Interviewer: A tryptophan sits on a strand of this target, a DUF4189 domain-containing protein from an unclassified Dyella. How does the minibinder meet it?

Target, possibly one domain of the protein: MRYLSRWGSIATSNTTQKMGVSFGELSQSIAQRNAMERCASPDCRIDFTYRDQCVAVAWGATYSSMSSAMTVDEASAISMKRCRKKTSDCQIVYTECSPAEQVP

Starting binder: NKKYKSKSEAALNLHQFVRKSKLSKSTKKEARKVLKKFKKTDDLEETLEELKKILAKEGVELDESIVFVQ

Backbone model:
Amino acid sequence: MRYLSRWGSIATSNTTQKMGVSFGELSQSIAQRNAMERCASPDCRIDFTYRDQCVAVAWGATYSSMSSAMTVDEASAISMKRCRKKTSDCQIVYTECSPAEQVP
Amino acid sequence: NKKYKSKSEAALNLHQFVRKSKLSKSTKKEARKVLKKFKKTDDLEETLEELKKILAKEGVELDESIVFVQ
Repeated sequence: MRYLSRWGSIATSNTTQKMGVSFGELSQSIAQRNAMERCASPDCRIDFTYRDQCVAVAWGATYSSMSSAMTVDEASAISMKRCRKKTSDCQIVYTECSPAEQVP
Repeated sequence: NKKYKSKSEAALNLHQFVRKSKLSKSTKKEARKVLKKFKKTDDLEETLEELKKILAKEGVELDESIVFVQ
């Protein structure tokens, strides 16, 4: 029984405010490249990359957090806890999963 | 011909736009409520219409390009 890792990534532009995401990609470099392409701005930067897990992004009034864990619920709890330590009005704004793929 | 981003990617970009816009605290809260509703309804066009009305109260124009695939 073999598992192949699957990757996801999040990229953001500070000048255009656009964001790009990728998930379920075959490698880190592919995930990051695809997130950057979807962000589609010259100053895009990778904010977060994860493997074989789920990501949750929490934003509040003056702070944001991104965390990964084996489930959306766990990642969300981590991100919300970190956000609430720093600011008010925290809300989950993005979740996604890139579980490892079982192959024969 | 325009193609929408996925629900989750579109929602993320809309949240980012609202977060970074020059809006009062109450207007941002109203906009985030619309985006929370979008997670349940999956109706992006209705969500864009509602957001545009909310943002217009303070003279902000939604950059709709953020919900389309380039």

Designer: The binder's first helix lies across that tryptophan, W59, and the target's nearby M19, V93 and Y94. Every structure and every effect on binding here is computed, not measured.

Interviewer: What does the binder mutation S8->Y do?

Designer: The modelled interaction gets much weaker. Serine rests against the target's Y94, whereas the tyrosine variant has no reliable placement. There may be too little room for a ring, so the starting design remains the baseline.

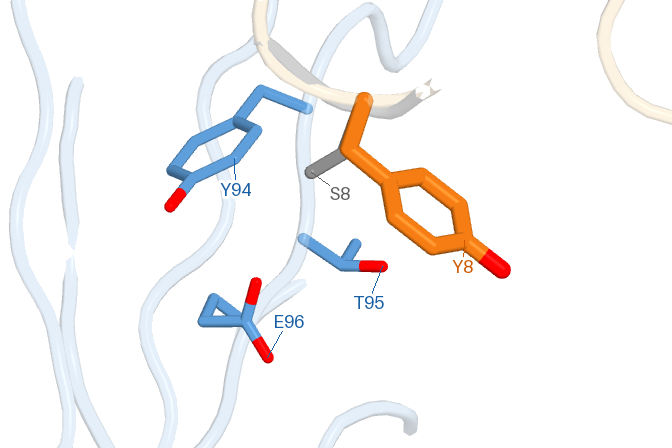
S8->Y near the target's Y94, T95 and E96, with the old side chain gray, the new one orange and target residues blue. The close-ups each come from a single predicted structure, whose polar contacts are dashed; only those that persist from model to model count as bonds in the text.

Interviewer: And E9->V/L12->I/Q16->H/K39->F?

Designer: The calculation strongly disfavors it and finds no convincing arrangement. In the baseline, the binder's E9 and K39 hydrogen-bond to the target backbone, which valine and phenylalanine side chains cannot do. Its L12 and Q16 both touch the target's M19 and W59. Any of these changes could be responsible.

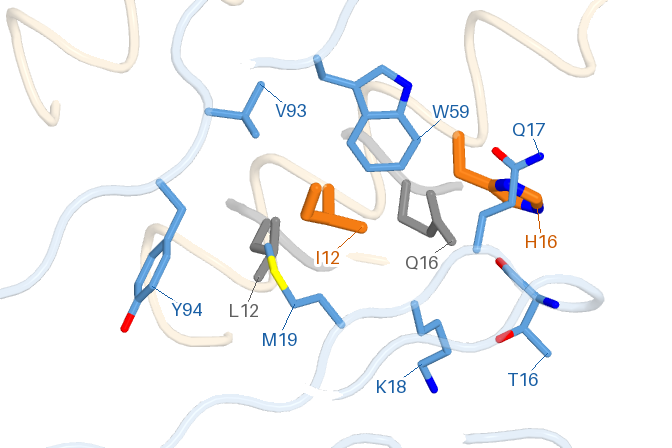
Q16->H and L12->I with the target's Q17, M19, W59 and Y94.

Interviewer: What about Q16->F/K20->G/K39->Q?

Designer: The modelled interaction gets stronger, and this becomes the baseline. Phenylalanine keeps glutamine's contacts with the target's Q17, M19 and W59 and extends to S13, N14 and K18. The binder's G20 and Q39 only graze the target, while its R19 gains a hydrogen bond to the target's S64. Broader hydrophobic coverage plausibly helps, though no mutation is isolated.

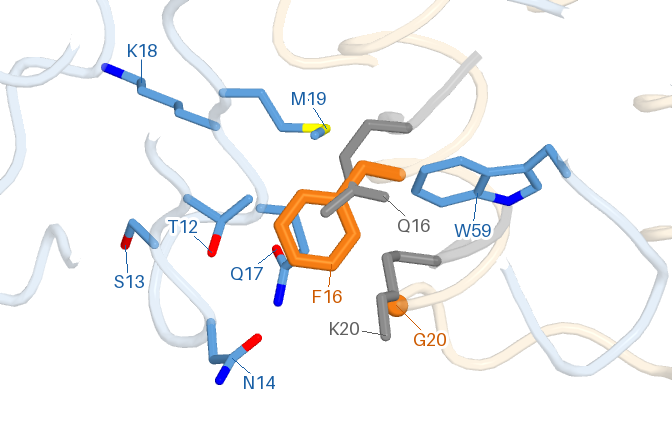
Q16->F and K20->G with the target's S13, N14, Q17, K18, M19 and W59.

Interviewer: How does E9->N/L12->M/F17->K/R32->K fare?

Designer: By the model, it is far less likely to bind, and its position is uncertain. The baseline has salt bridges from the binder's E9 and R32 to the target's R38 and D89, respectively. Asparagine removes the charge from the first, and lysine shortens the reach of the second. Methionine may also fit the hydrophobic patch less well than leucine.

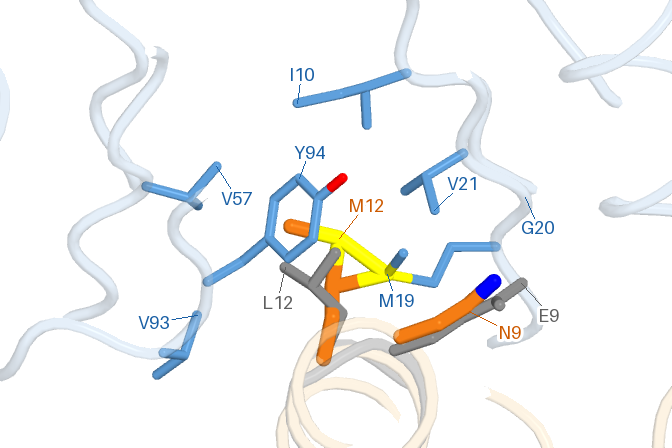
L12->M and E9->N with the target's M19, V21, V57 and Y94.

Interviewer: What happens with N13->Q alone?

Designer: It is computed to be favorable and is carried forward. Asparagine hydrogen-bonds to the backbone of the target's M19. Glutamine, one methylene longer, keeps that bond, adds one to the backbone of Q17 and leans on K18, so extra reach is a likely explanation. The binder's S8 and Q70 also gain bonds to the target backbone, although its E9 loses the salt bridge.

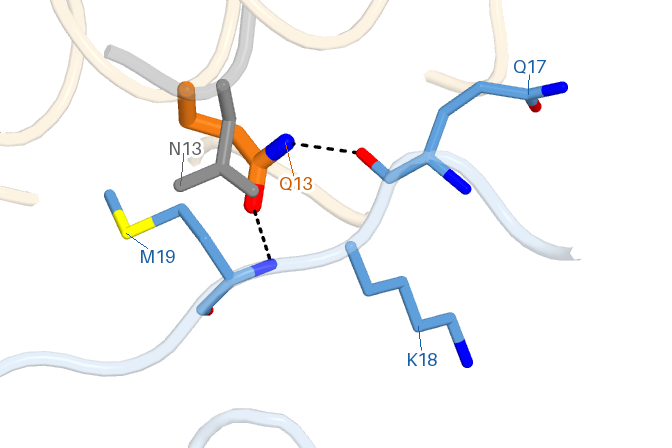
N13->Q with the target's Q17, K18 and M19.

Interviewer: Next is K5->E/A11->L/H15->F/F16->W.

Designer: That variant is strongly disfavored by the calculation. The larger residues at binder positions 11, 15 and 16 keep their neighbors, and tryptophan even bonds to the backbone of the target's S13. However, the binder's Q13 loses its bond to the target's Q17, and its Q70 loses the one to R38. Added bulk may nudge the helix out of place.

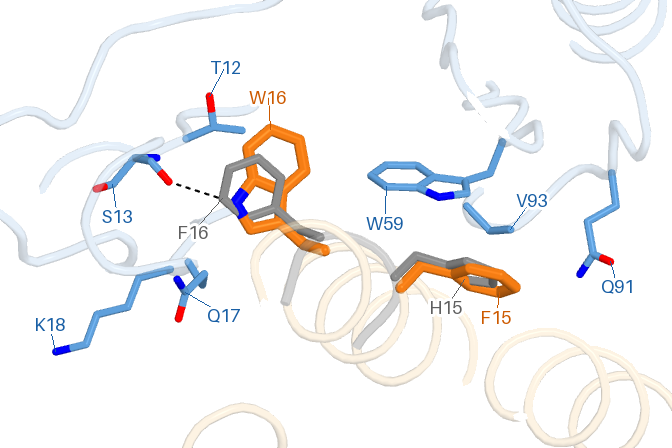
F16->W and H15->F with the target's T12, S13, Q17, W59 and V93.

Interviewer: What does E9->G do?

Designer: The modelled interaction gets weaker. Glutamate lies against the target's V21, whereas glycine merely brushes Y94, and the binder's Q70 again loses its backbone bond. Since the baseline has no salt bridge here, the cost probably comes from lost packing or glycine's poor support for a helix.

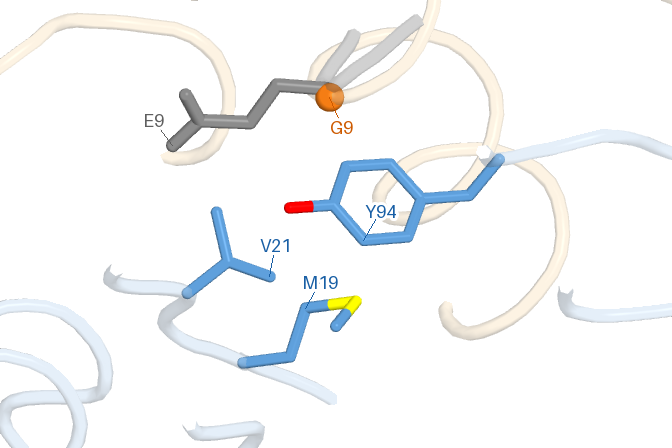
E9->G with the target's M19, V21 and Y94.

Interviewer: And S6->D/A11->S/D42->G?

Designer: Predicted binding is essentially unchanged, so the baseline stays. Alanine hardly reaches the target's V93, while serine hydrogen-bonds to its backbone. The new aspartate, though, sits near the target's E96, and repulsion might cancel that gain. Binder position 42 makes no lasting contact either way.

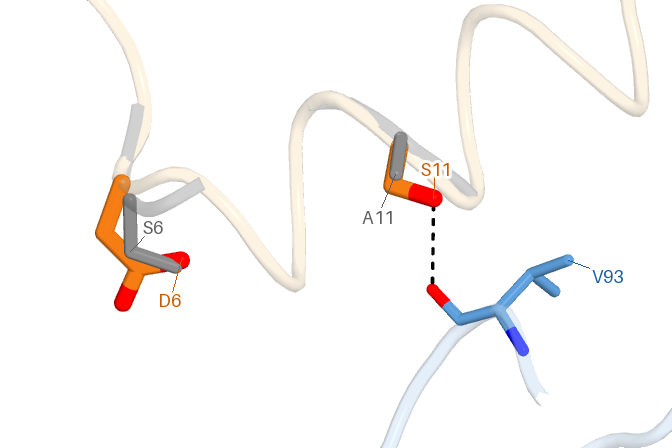
A11->S and S6->D, with the target's V93.

Interviewer: What about H15->Y/R19->L/G20->N/R32->M?

Designer: It is computed to be highly unfavorable. Tyrosine adds a hydrogen bond to the target's Q91, but leucine cannot keep arginine's bond to S64, and methionine gives up the salt bridge with D89. The binder's S8 also loses its bond to the target's T95. Those polar losses seem to outweigh the gain.

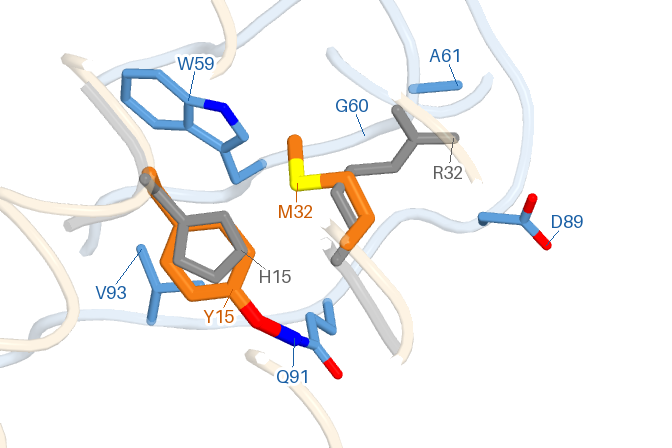
H15->Y and R32->M with the target's W59, A61, D89, Q91 and V93.

Interviewer: How does R19->Q/R32->N/Q39->H/I66->Q compare?

Designer: The model makes it less likely to bind. The links to the target's S64 and D89 disappear again, suggesting that shorter, neutral side chains cannot stand in for the arginines. Histidine touches the target's Q91 and V93, but loses the bond that the binder's Q39 now makes to the backbone of I92.

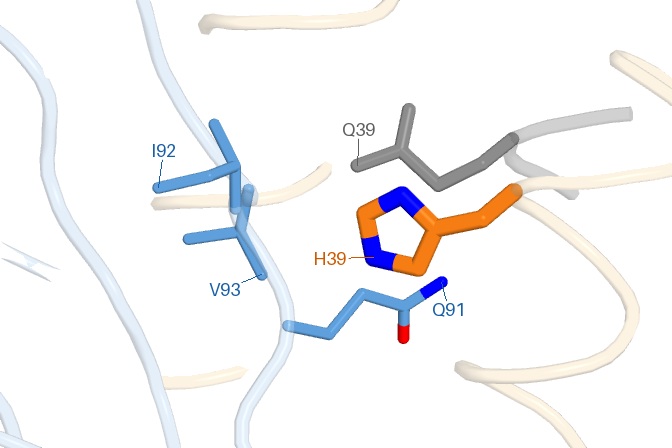
Q39->H with the target's Q91, I92 and V93.

Interviewer: Then F17->N/G20->N/K36->E/Q70->E?

Designer: The modelled interaction gets much weaker, and the binder shifts. Its positions 17 and 70 let go of the target's Q17 and R38, respectively, while position 36 scarcely reaches Q91. The binder's S8 and Q13 each lose a backbone bond too. With so much moving, the cause cannot be pinned on one mutation.

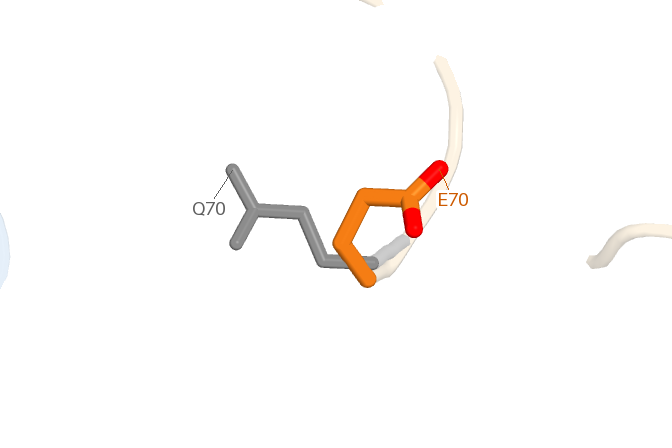
Q70->E, with the old binder laid onto the new pose and no target residue close enough to draw.

Interviewer: What of S8->N/E9->A/K36->R/D63->S?

Designer: The calculation disfavors it heavily. Asparagine preserves serine's contacts with the target's Y94 and T95, but alanine only skims V21. The binder's L12 comes away from the target's V57 and W59, its Q13 loses the bond to Q17, and its K5 nears the like-charged R38. The first helix appears less well seated.

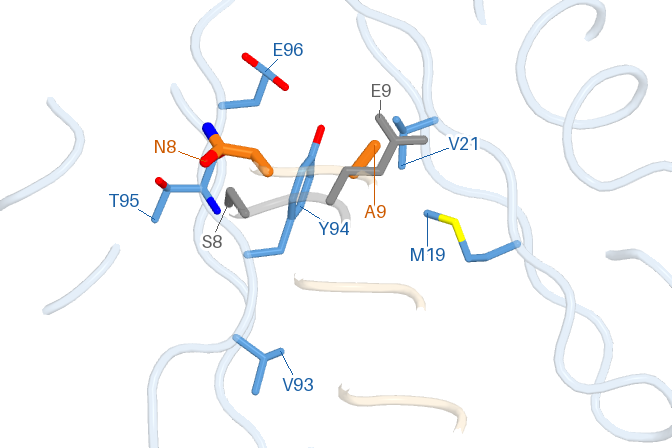
S8->N and E9->A with the target's M19, V21, Y94 and T95.

Interviewer: And S8->A/L12->I/F16->L?

Designer: It is far less likely to bind, by the model, which gives no trustworthy complex. Alanine lacks serine's hydroxyl, and isoleucine branches closer to the backbone than leucine, perhaps spoiling the fit against the target's M19, W59 and Y94. The effect of leucine at binder position 16 cannot be separated from these.

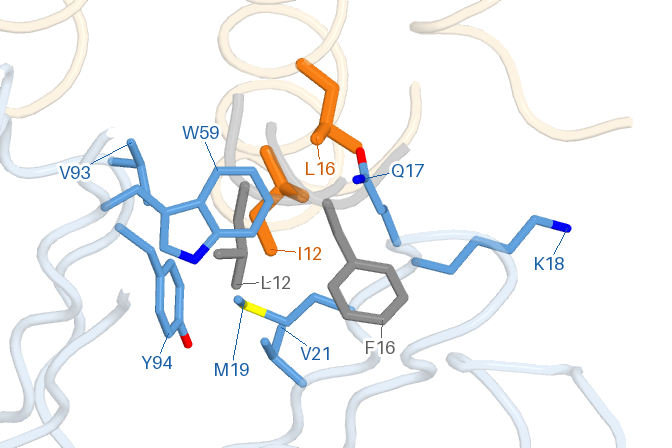
L12->I and F16->L with the target's Q17, M19, W59 and Y94.

Interviewer: What does A11->E/R32->F/Q70->R give?

Designer: A much weaker modelled interaction. Phenylalanine forfeits the salt bridge to the target's D89, and arginine loses glutamine's bond to the backbone of R38. Glutamate puts a charge against the target's hydrophobic V93, which may add to the cost.

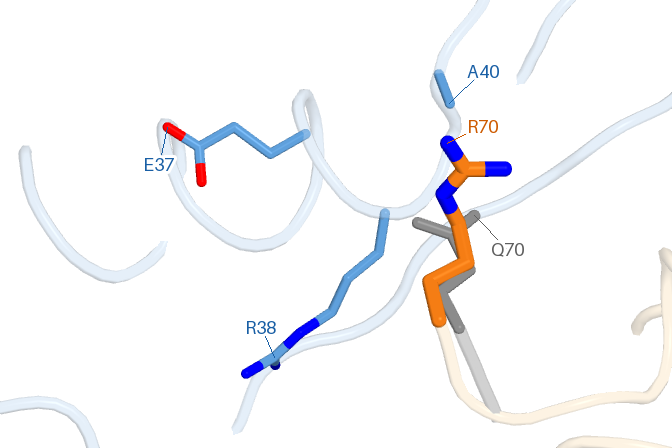
Q70->R with the target's E37, R38 and A40.

Interviewer: How about A11->S/F16->L/E49->S/F68->Y?

Designer: This is favored by the calculation and becomes the baseline. Serine again bonds to the backbone of the target's V93, now without the aspartate near E96. Leucine retains the target's T12, Q17 and W59 and adds K18 and M19, which phenylalanine no longer covers in the previous baseline. Binder positions 49 and 68 make no stable contact, so serine and leucine are the likelier contributors, though neither is isolated.

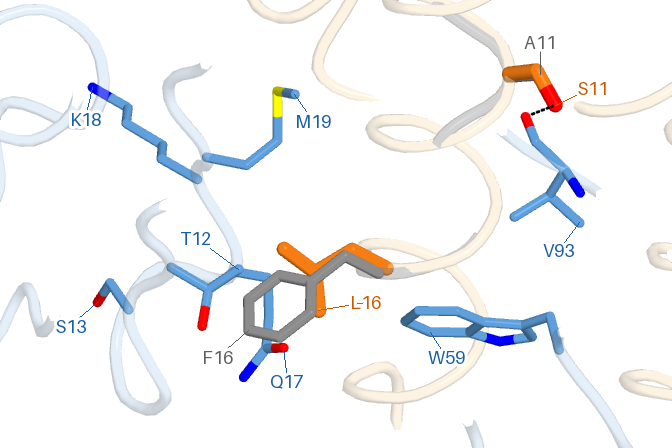
F16->L and A11->S with the target's T12, Q17, K18, M19, W59 and V93.

Interviewer: And L16->V?

Designer: The computed interaction stays about level, so leucine remains. Valine keeps the target's Q17, M19 and W59 but loses T12 and K18. The binder's F17 picks up contact with the target's Q17, and its R19 trades S64 for the backbone of G60. These adjustments may compensate for the smaller side chain.

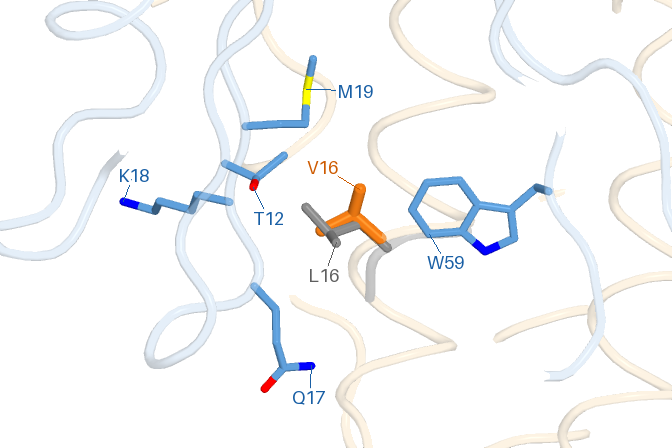
L16->V with the target's T12, Q17, K18, M19 and W59.

Interviewer: Which design comes out best overall?

Designer: The one carrying A11->S/N13->Q/Q16->L/K20->G/K39->Q/E49->S/F68->Y relative to the start. Its predicted interaction is much stronger, and the interface is modelled with confidence.

Final binder: NKKYKSKSEASLQLHLFVRGSKLSKSTKKEARKVLKKFQKTDDLEETLSELKKILAKEGVELDESIVYVQ

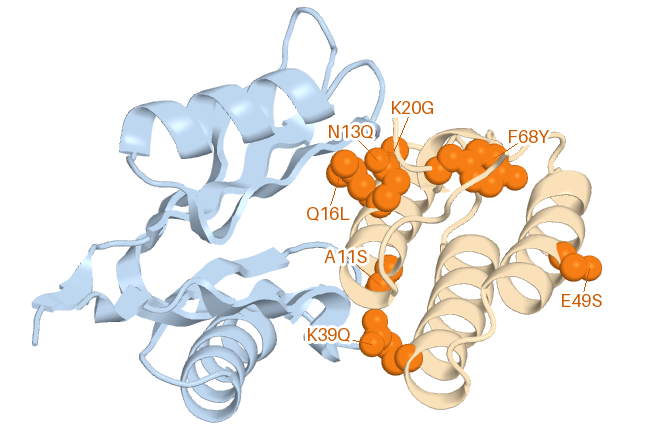
The final complex, with the target pale blue, the binder pale orange and side chains that differ from the start as orange spheres.

Interviewer: So what does this target want from a binder?

Designer: The predictions favor a helix with hydrophobic side chains over the target's M19, W59 and Y94, flanked by hydrogen bonds to its backbone. Leucine suits binder position 12, although its replacements only appear alongside other mutations. Position 16 accepts leucine, valine or phenylalanine, and histidine at 15 rests on the target's W59 and V93.

Around that core, they favor serines at binder positions 8 and 11 for the target's T95 and V93 backbones, and glutamine at 13 to span Q17 and M19. The binder's E9 covers the target's V21, and its Q70 bonds to the backbone of R38. Arginines at binder positions 19 and 32 reach the target's S64 and D89.

The clearest things to avoid are tyrosine at binder position 8 and glycine at 9. Evidence from combined mutations also argues against replacing the arginines or adding bulk at 11, 15 and 16 together. A new contact does little for predicted binding when established ones are lost along with it.